Tuning a minibinder against a TIR domain-containing protein

The starting design was a 64-residue minibinder that laid its second and third helices against a helical surface of a TIR domain-containing protein.

Target sequence: MPVFISYRHSERLDAFIINERLKLEGISTQLDLFDSGAQQTTDDISGIIRRNISQCTHLIAVLAPETADAWWVPFQLGAATLVNRRVAFYQCAEATLPAYLEKWPTMTNREHIDLYVRAYHDEQTFKRSIDSEACEANATNRSNADFFHADLKAKIRRGF

Starting binder: MSESRRERNRRIMREIRRLIRAALSASSSGERRRKWDELWYYAEKNVPEELVDEAIELIRKVRQ

All structures and effects on binding described here were computed predictions, not measurements.

From binder helix 2, Trp40 lay against target Ile17, Arg21 and Arg110, while Glu44 formed a salt bridge with that same Arg110. From helix 3, Val52, Ile56, Ile59 and Arg60 covered a patch made of target Arg12, Leu13 and Phe16. Charge pairs flanked this patch, joining binder Glu49 and Asp53 to target Arg12, and binder Arg63 to target Glu20. Each round mutated the best binder so far, called the parent, and was judged against it.

In round 1, for Asp53Lys + Ile59Leu, predicted binding was lower. Leu59 kept the contact with target Phe16, but Lys53 lost the salt bridge to target Arg12 and found no steady partner. Reversing a charge beside an arginine seemed the likelier cause, although the mutations were not separated.

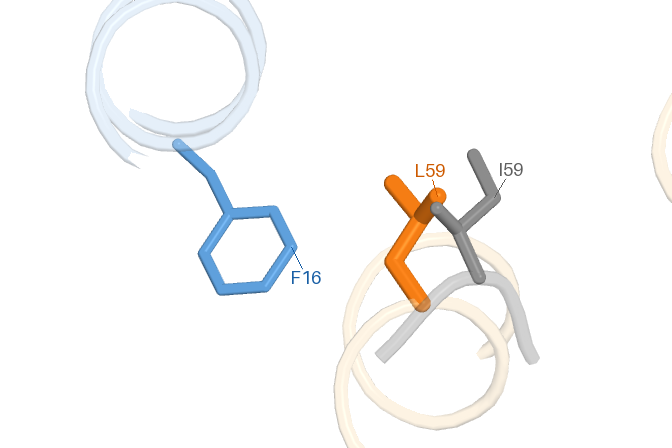
Ile59Leu beside target Phe16, with the old side chain gray, the new one orange and the target blue. These views use one predicted model apiece and draw its polar contacts as dashes; the description keeps to bonds found in a majority of the models.

In round 2, the predicted affinity of Trp40Glu + Ile56Ser was severely compromised. Trp40 had covered target Ile17, Arg21 and Arg110, and Ile56 had met target Arg12 and Phe16. The variant could not be placed reliably, plausibly because both helices had lost nonpolar surface.

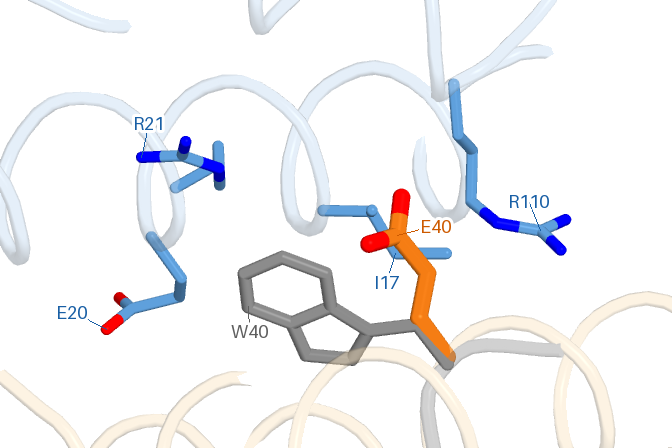
Trp40Glu, overlaid on the parent's pose, with target Ile17, Glu20, Arg21 and Arg110.

In round 3, Ile56Phe rendered the binder far less potent in the prediction. Isoleucine had fitted against target Arg12 and Phe16, whereas phenylalanine gave no dependable binding arrangement. Both are hydrophobic, so size and shape probably mattered here.

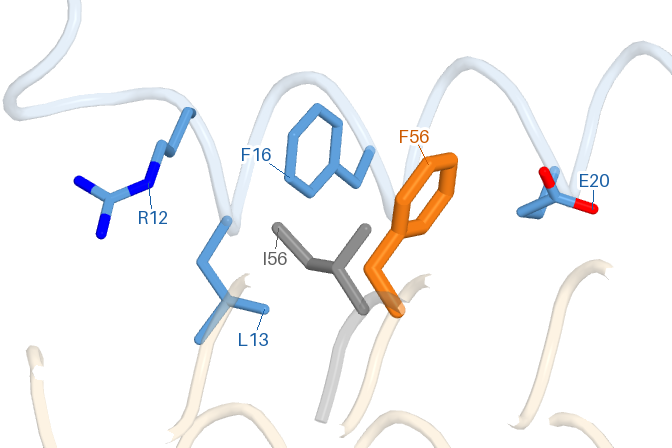
Ile56Phe with target Arg12, Leu13, Phe16 and Glu20.

In round 4, the Glu49Arg + Val52Glu variant was expected to bind far less tightly than the parent, and its position on the target was uncertain. A positive charge replaced an acidic partner of target Arg12, and a carboxylate replaced the valine lying against target Arg12 and Leu13. Either repulsion or the cost of burying a charge could have been responsible.

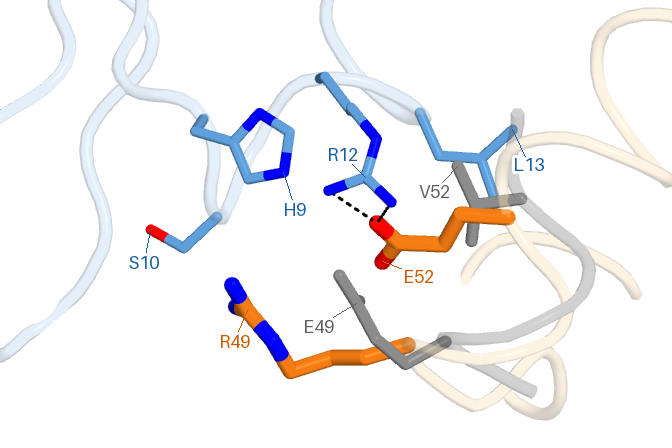
Glu49Arg + Val52Glu with target His9, Ser10, Arg12 and Leu13.

In round 5, modelled binding of Trp40Glu + Asp53Ile was greatly impaired. The variant gave up both the tryptophan's broad contact and a salt bridge to target Arg12, and no convincing complex emerged. Both variants carrying Glu40 had now fared badly, though neither isolated it.

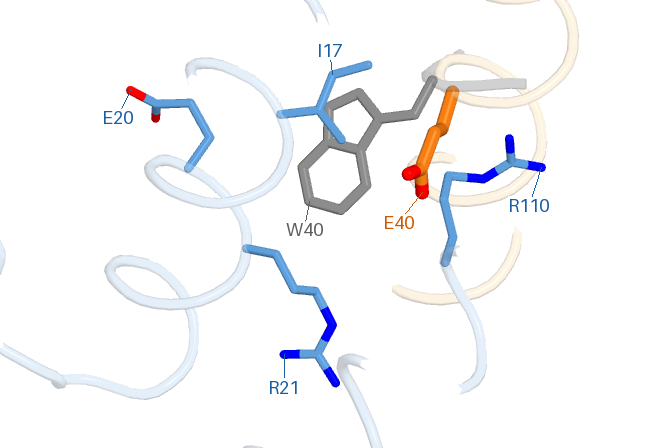
Trp40Glu from this variant, superimposed on the parent's pose, near target Ile17, Glu20, Arg21 and Arg110.

In round 6, for Val62Ala, predicted binding was much higher. Neither residue at this helix 3 position touched the target consistently, so the contacts did not explain the gain. Alanine favors helices more than the beta-branched valine does, and may have steadied this one. The variant became the parent.

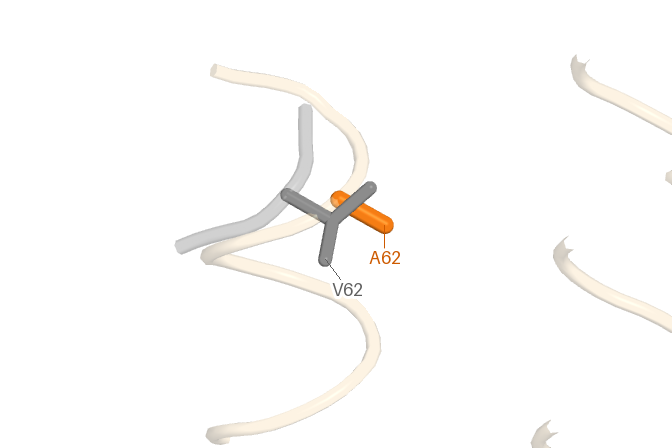
Val62Ala, with no target residue close enough to draw.

In round 7, the computed affinity of Asp53Tyr + Arg63Tyr was badly compromised. Asp53 had paired with target Arg12, while Arg63 had held both the side chain and backbone of target Glu20 and leaned on target Leu24. Neutral tyrosines could supply neither salt bridge, which may explain why the variant had no reliable placement.

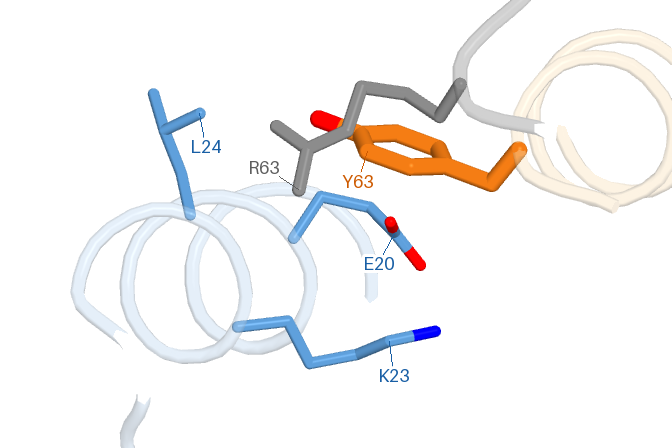
Arg63Tyr with target Glu20, Lys23 and Leu24.

In round 8, Lys45Asp was predicted to make the binder less potent. Lys45, on helix 2, had no lasting target contact, and the aspartate only grazed target Arg110. An acid near an arginine can be favorable, but no steady salt bridge formed here, and the contacts left the loss unexplained.

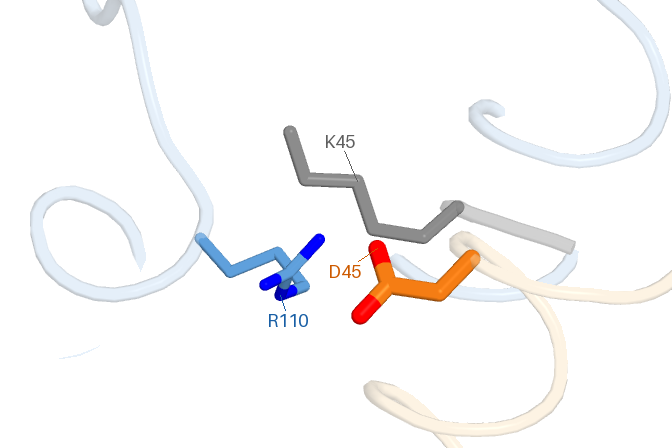
Lys45Asp near target Arg110.

In round 9, Asp53Gly, taken alone, was expected to bind less tightly than the parent. The salt bridge to target Arg12 dwindled to a faint touch, and added contact between binder Arg63 and target Glu20 did not compensate. This suggested that the charge pair mattered, although glycine may also have loosened the helix.

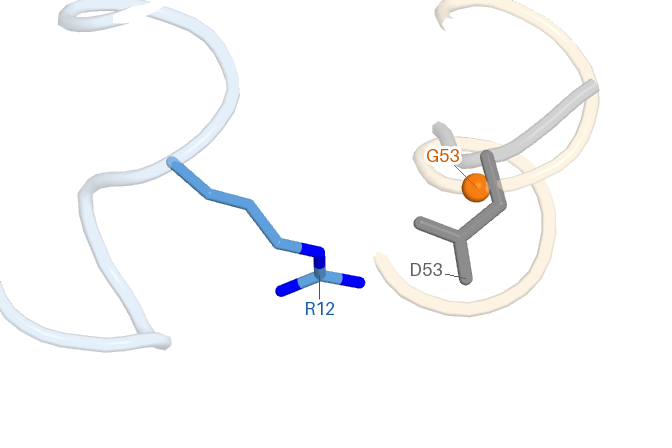
Asp53Gly beside target Arg12.

In round 10, the Arg60Phe variant was impaired in modelled binding. Both side chains rested against target Phe16, so the contacts offered no clear cause. Arginine's flexible stem and water-friendly tip perhaps suited this spot better than a rigid ring.

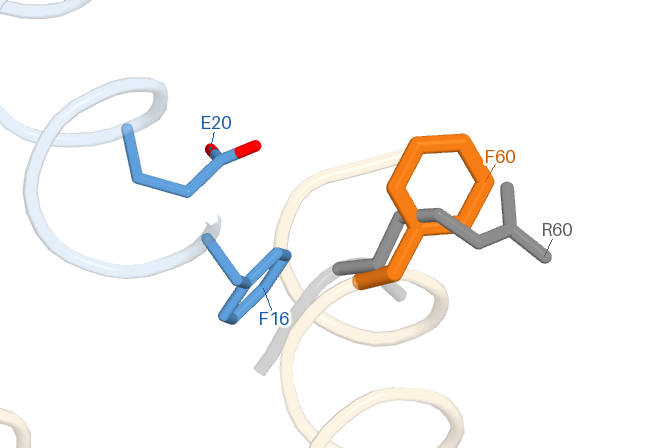
Arg60Phe with target Phe16 and Glu20.

In round 11, for Glu44Asn + Arg63Tyr, predicted binding was much lower. Asn44 lost the salt bridge to target Arg110 and merely brushed target Leu13, Asp14 and Ile17. Tyr63 still touched target Glu20, but without the salt bridge, the backbone hydrogen bond or the contact with target Leu24. Binder Trp40 also lost touch with target Arg21. Removing a charge pair from each helix probably accounted for much of the drop.

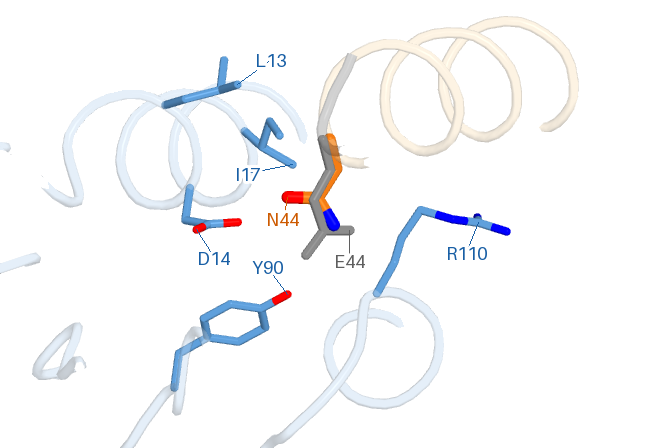
Glu44Asn with target Leu13, Asp14, Ile17, Tyr90 and Arg110.

In round 12, the computed affinity of Glu44Asp + Arg60Tyr was compromised. The shorter Asp44 no longer bridged to target Arg110 yet stayed near target Asp14, apparently keeping a repulsion while losing an attraction. Tyr60 maintained contact with target Phe16, but so had the unfavorable Phe60, so either mutation could have contributed.

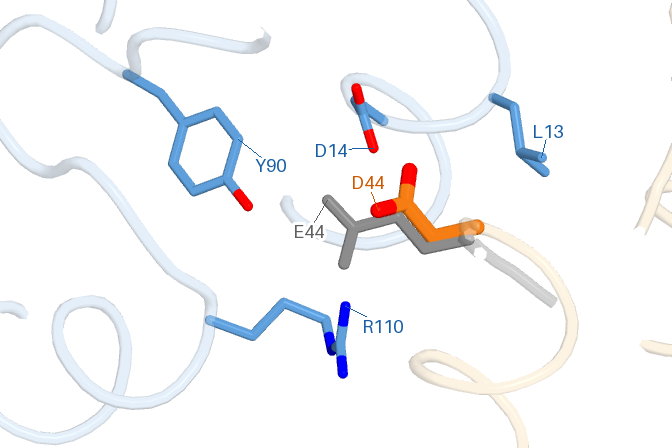
Glu44Asp with target Leu13, Asp14, Tyr90 and Arg110.

In round 13, Trp40Asn lowered the binder's predicted potency. In this parent the tryptophan spanned target Ile17, Glu20 and Arg21, of which asparagine reached only Ile17. Binder Asp37 gained a salt bridge to target Arg21, and binder Glu44 met target Ile17, but these seemed a poor exchange for the ring.

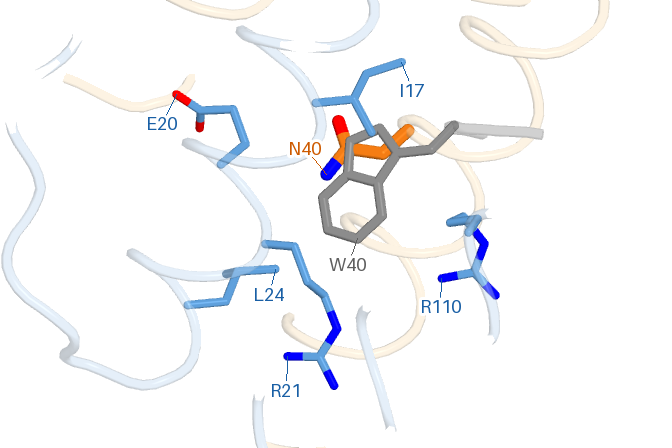
Trp40Asn with target Ile17, Glu20, Arg21, Leu24 and Arg110.

In round 14, Asp37Leu on its own was expected to bind more tightly than the parent. Asp37, on helix 2, had sat near the like charge of target Asp114, whereas leucine settled against target Arg21. The mutation probably relieved repulsion while adding nonpolar contact along the arginine. It was carried forward with Val62Ala.

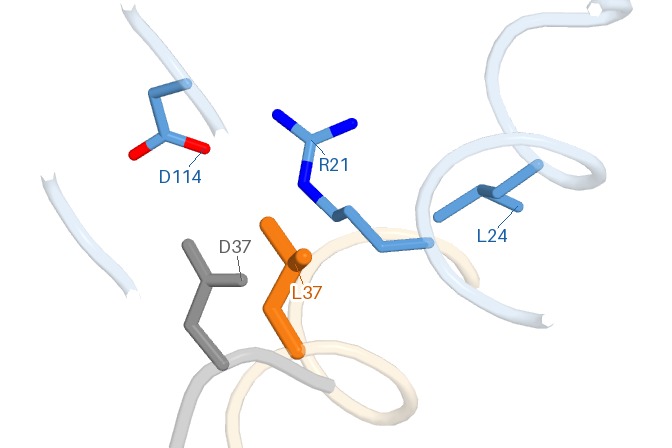
Asp37Leu with target Arg21, Leu24 and Asp114.

In round 15, modelled binding of Trp40Phe + Lys45Asp was improved. Phe40 covered target Ile17, Glu20, Arg21 and Leu24, just as the parent's tryptophan did, and the previously unengaged position 45 formed a salt bridge with target Arg110. Binder Leu37 and Arg63 gained contact with target Leu24, and binder Arg33 no longer sat near the like charge of target Arg21, although binder Glu44 lost a hydrogen bond to target Tyr90.

Lys45Asp had been unfavorable in round 8, so its effect may have depended on Leu37 or Phe40, or the phenylalanine may have supplied the gain. Both mutations entered the parent.

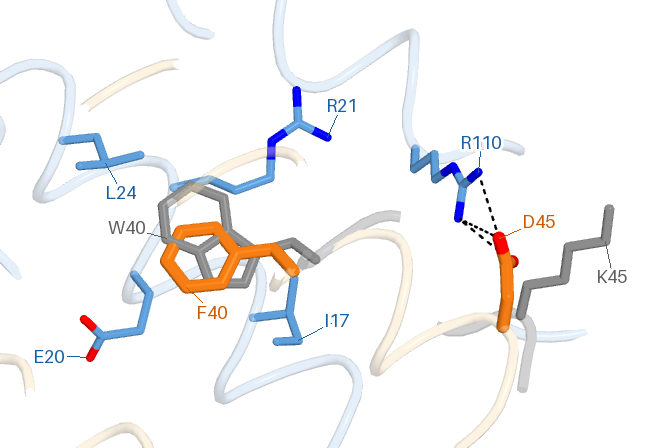
Trp40Phe + Lys45Asp with target Ile17, Glu20, Arg21, Leu24 and Arg110.

In round 16, for Tyr41Trp, predicted binding held about steady. Either ring lay against target Arg110, and a new contact between binder Glu44 and that arginine brought no evident benefit. Tyrosine apparently offered enough surface already, and the parent was kept.

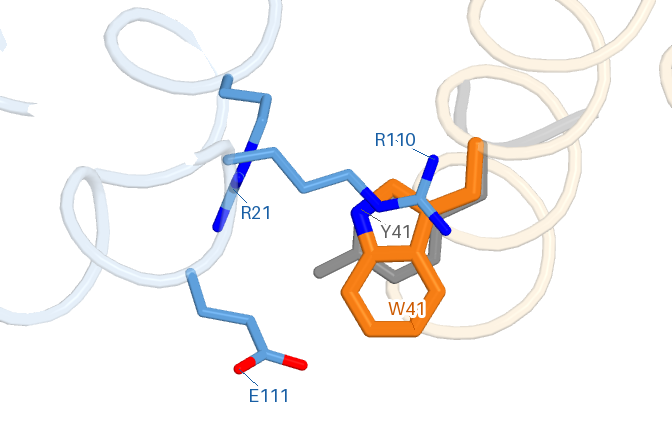
Tyr41Trp with target Arg21, Arg110 and Glu111.

The best design overall came from round 15 and carried Asp37Leu + Trp40Phe + Lys45Asp + Val62Ala. Its interface was modelled with confidence, and its predicted binding was far better than that of the start.

Final binder: MSESRRERNRRIMREIRRLIRAALSASSSGERRRKWLELFYYAEDNVPEELVDEAIELIRKARQ

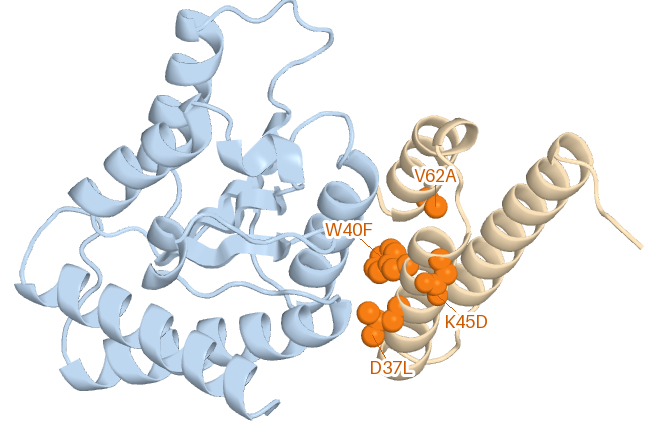
The final complex, with the target pale blue, the binder pale orange and the side chains that differ from the start as orange spheres.

Against this target, the predictions favored a nonpolar center bordered by matched charges. On binder helix 2, that meant leucine at 37 against target Arg21 and Leu24, an aromatic ring at 40 reaching from target Ile17 to Leu24, and tyrosine or tryptophan at 41. On helix 3, it meant aliphatic side chains at 52, 56 and 59 over target Leu13 and Phe16, arginine at 60, and alanine at the noncontacting position 62. At the borders, the favored binder offered acids at 49 and 53 to target Arg12 and arginine at 63 to target Glu20. It met target Arg110 with glutamate at 44 and, in the company of Leu37 and Phe40, aspartate at 45.

The predictions disfavored an acid at binder position 37, a small polar residue at 40, and aromatic rings at 56 or 60. Every variant that removed one of the binder's charged partners for target Arg12, Glu20 or Arg110 was also predicted to bind less well.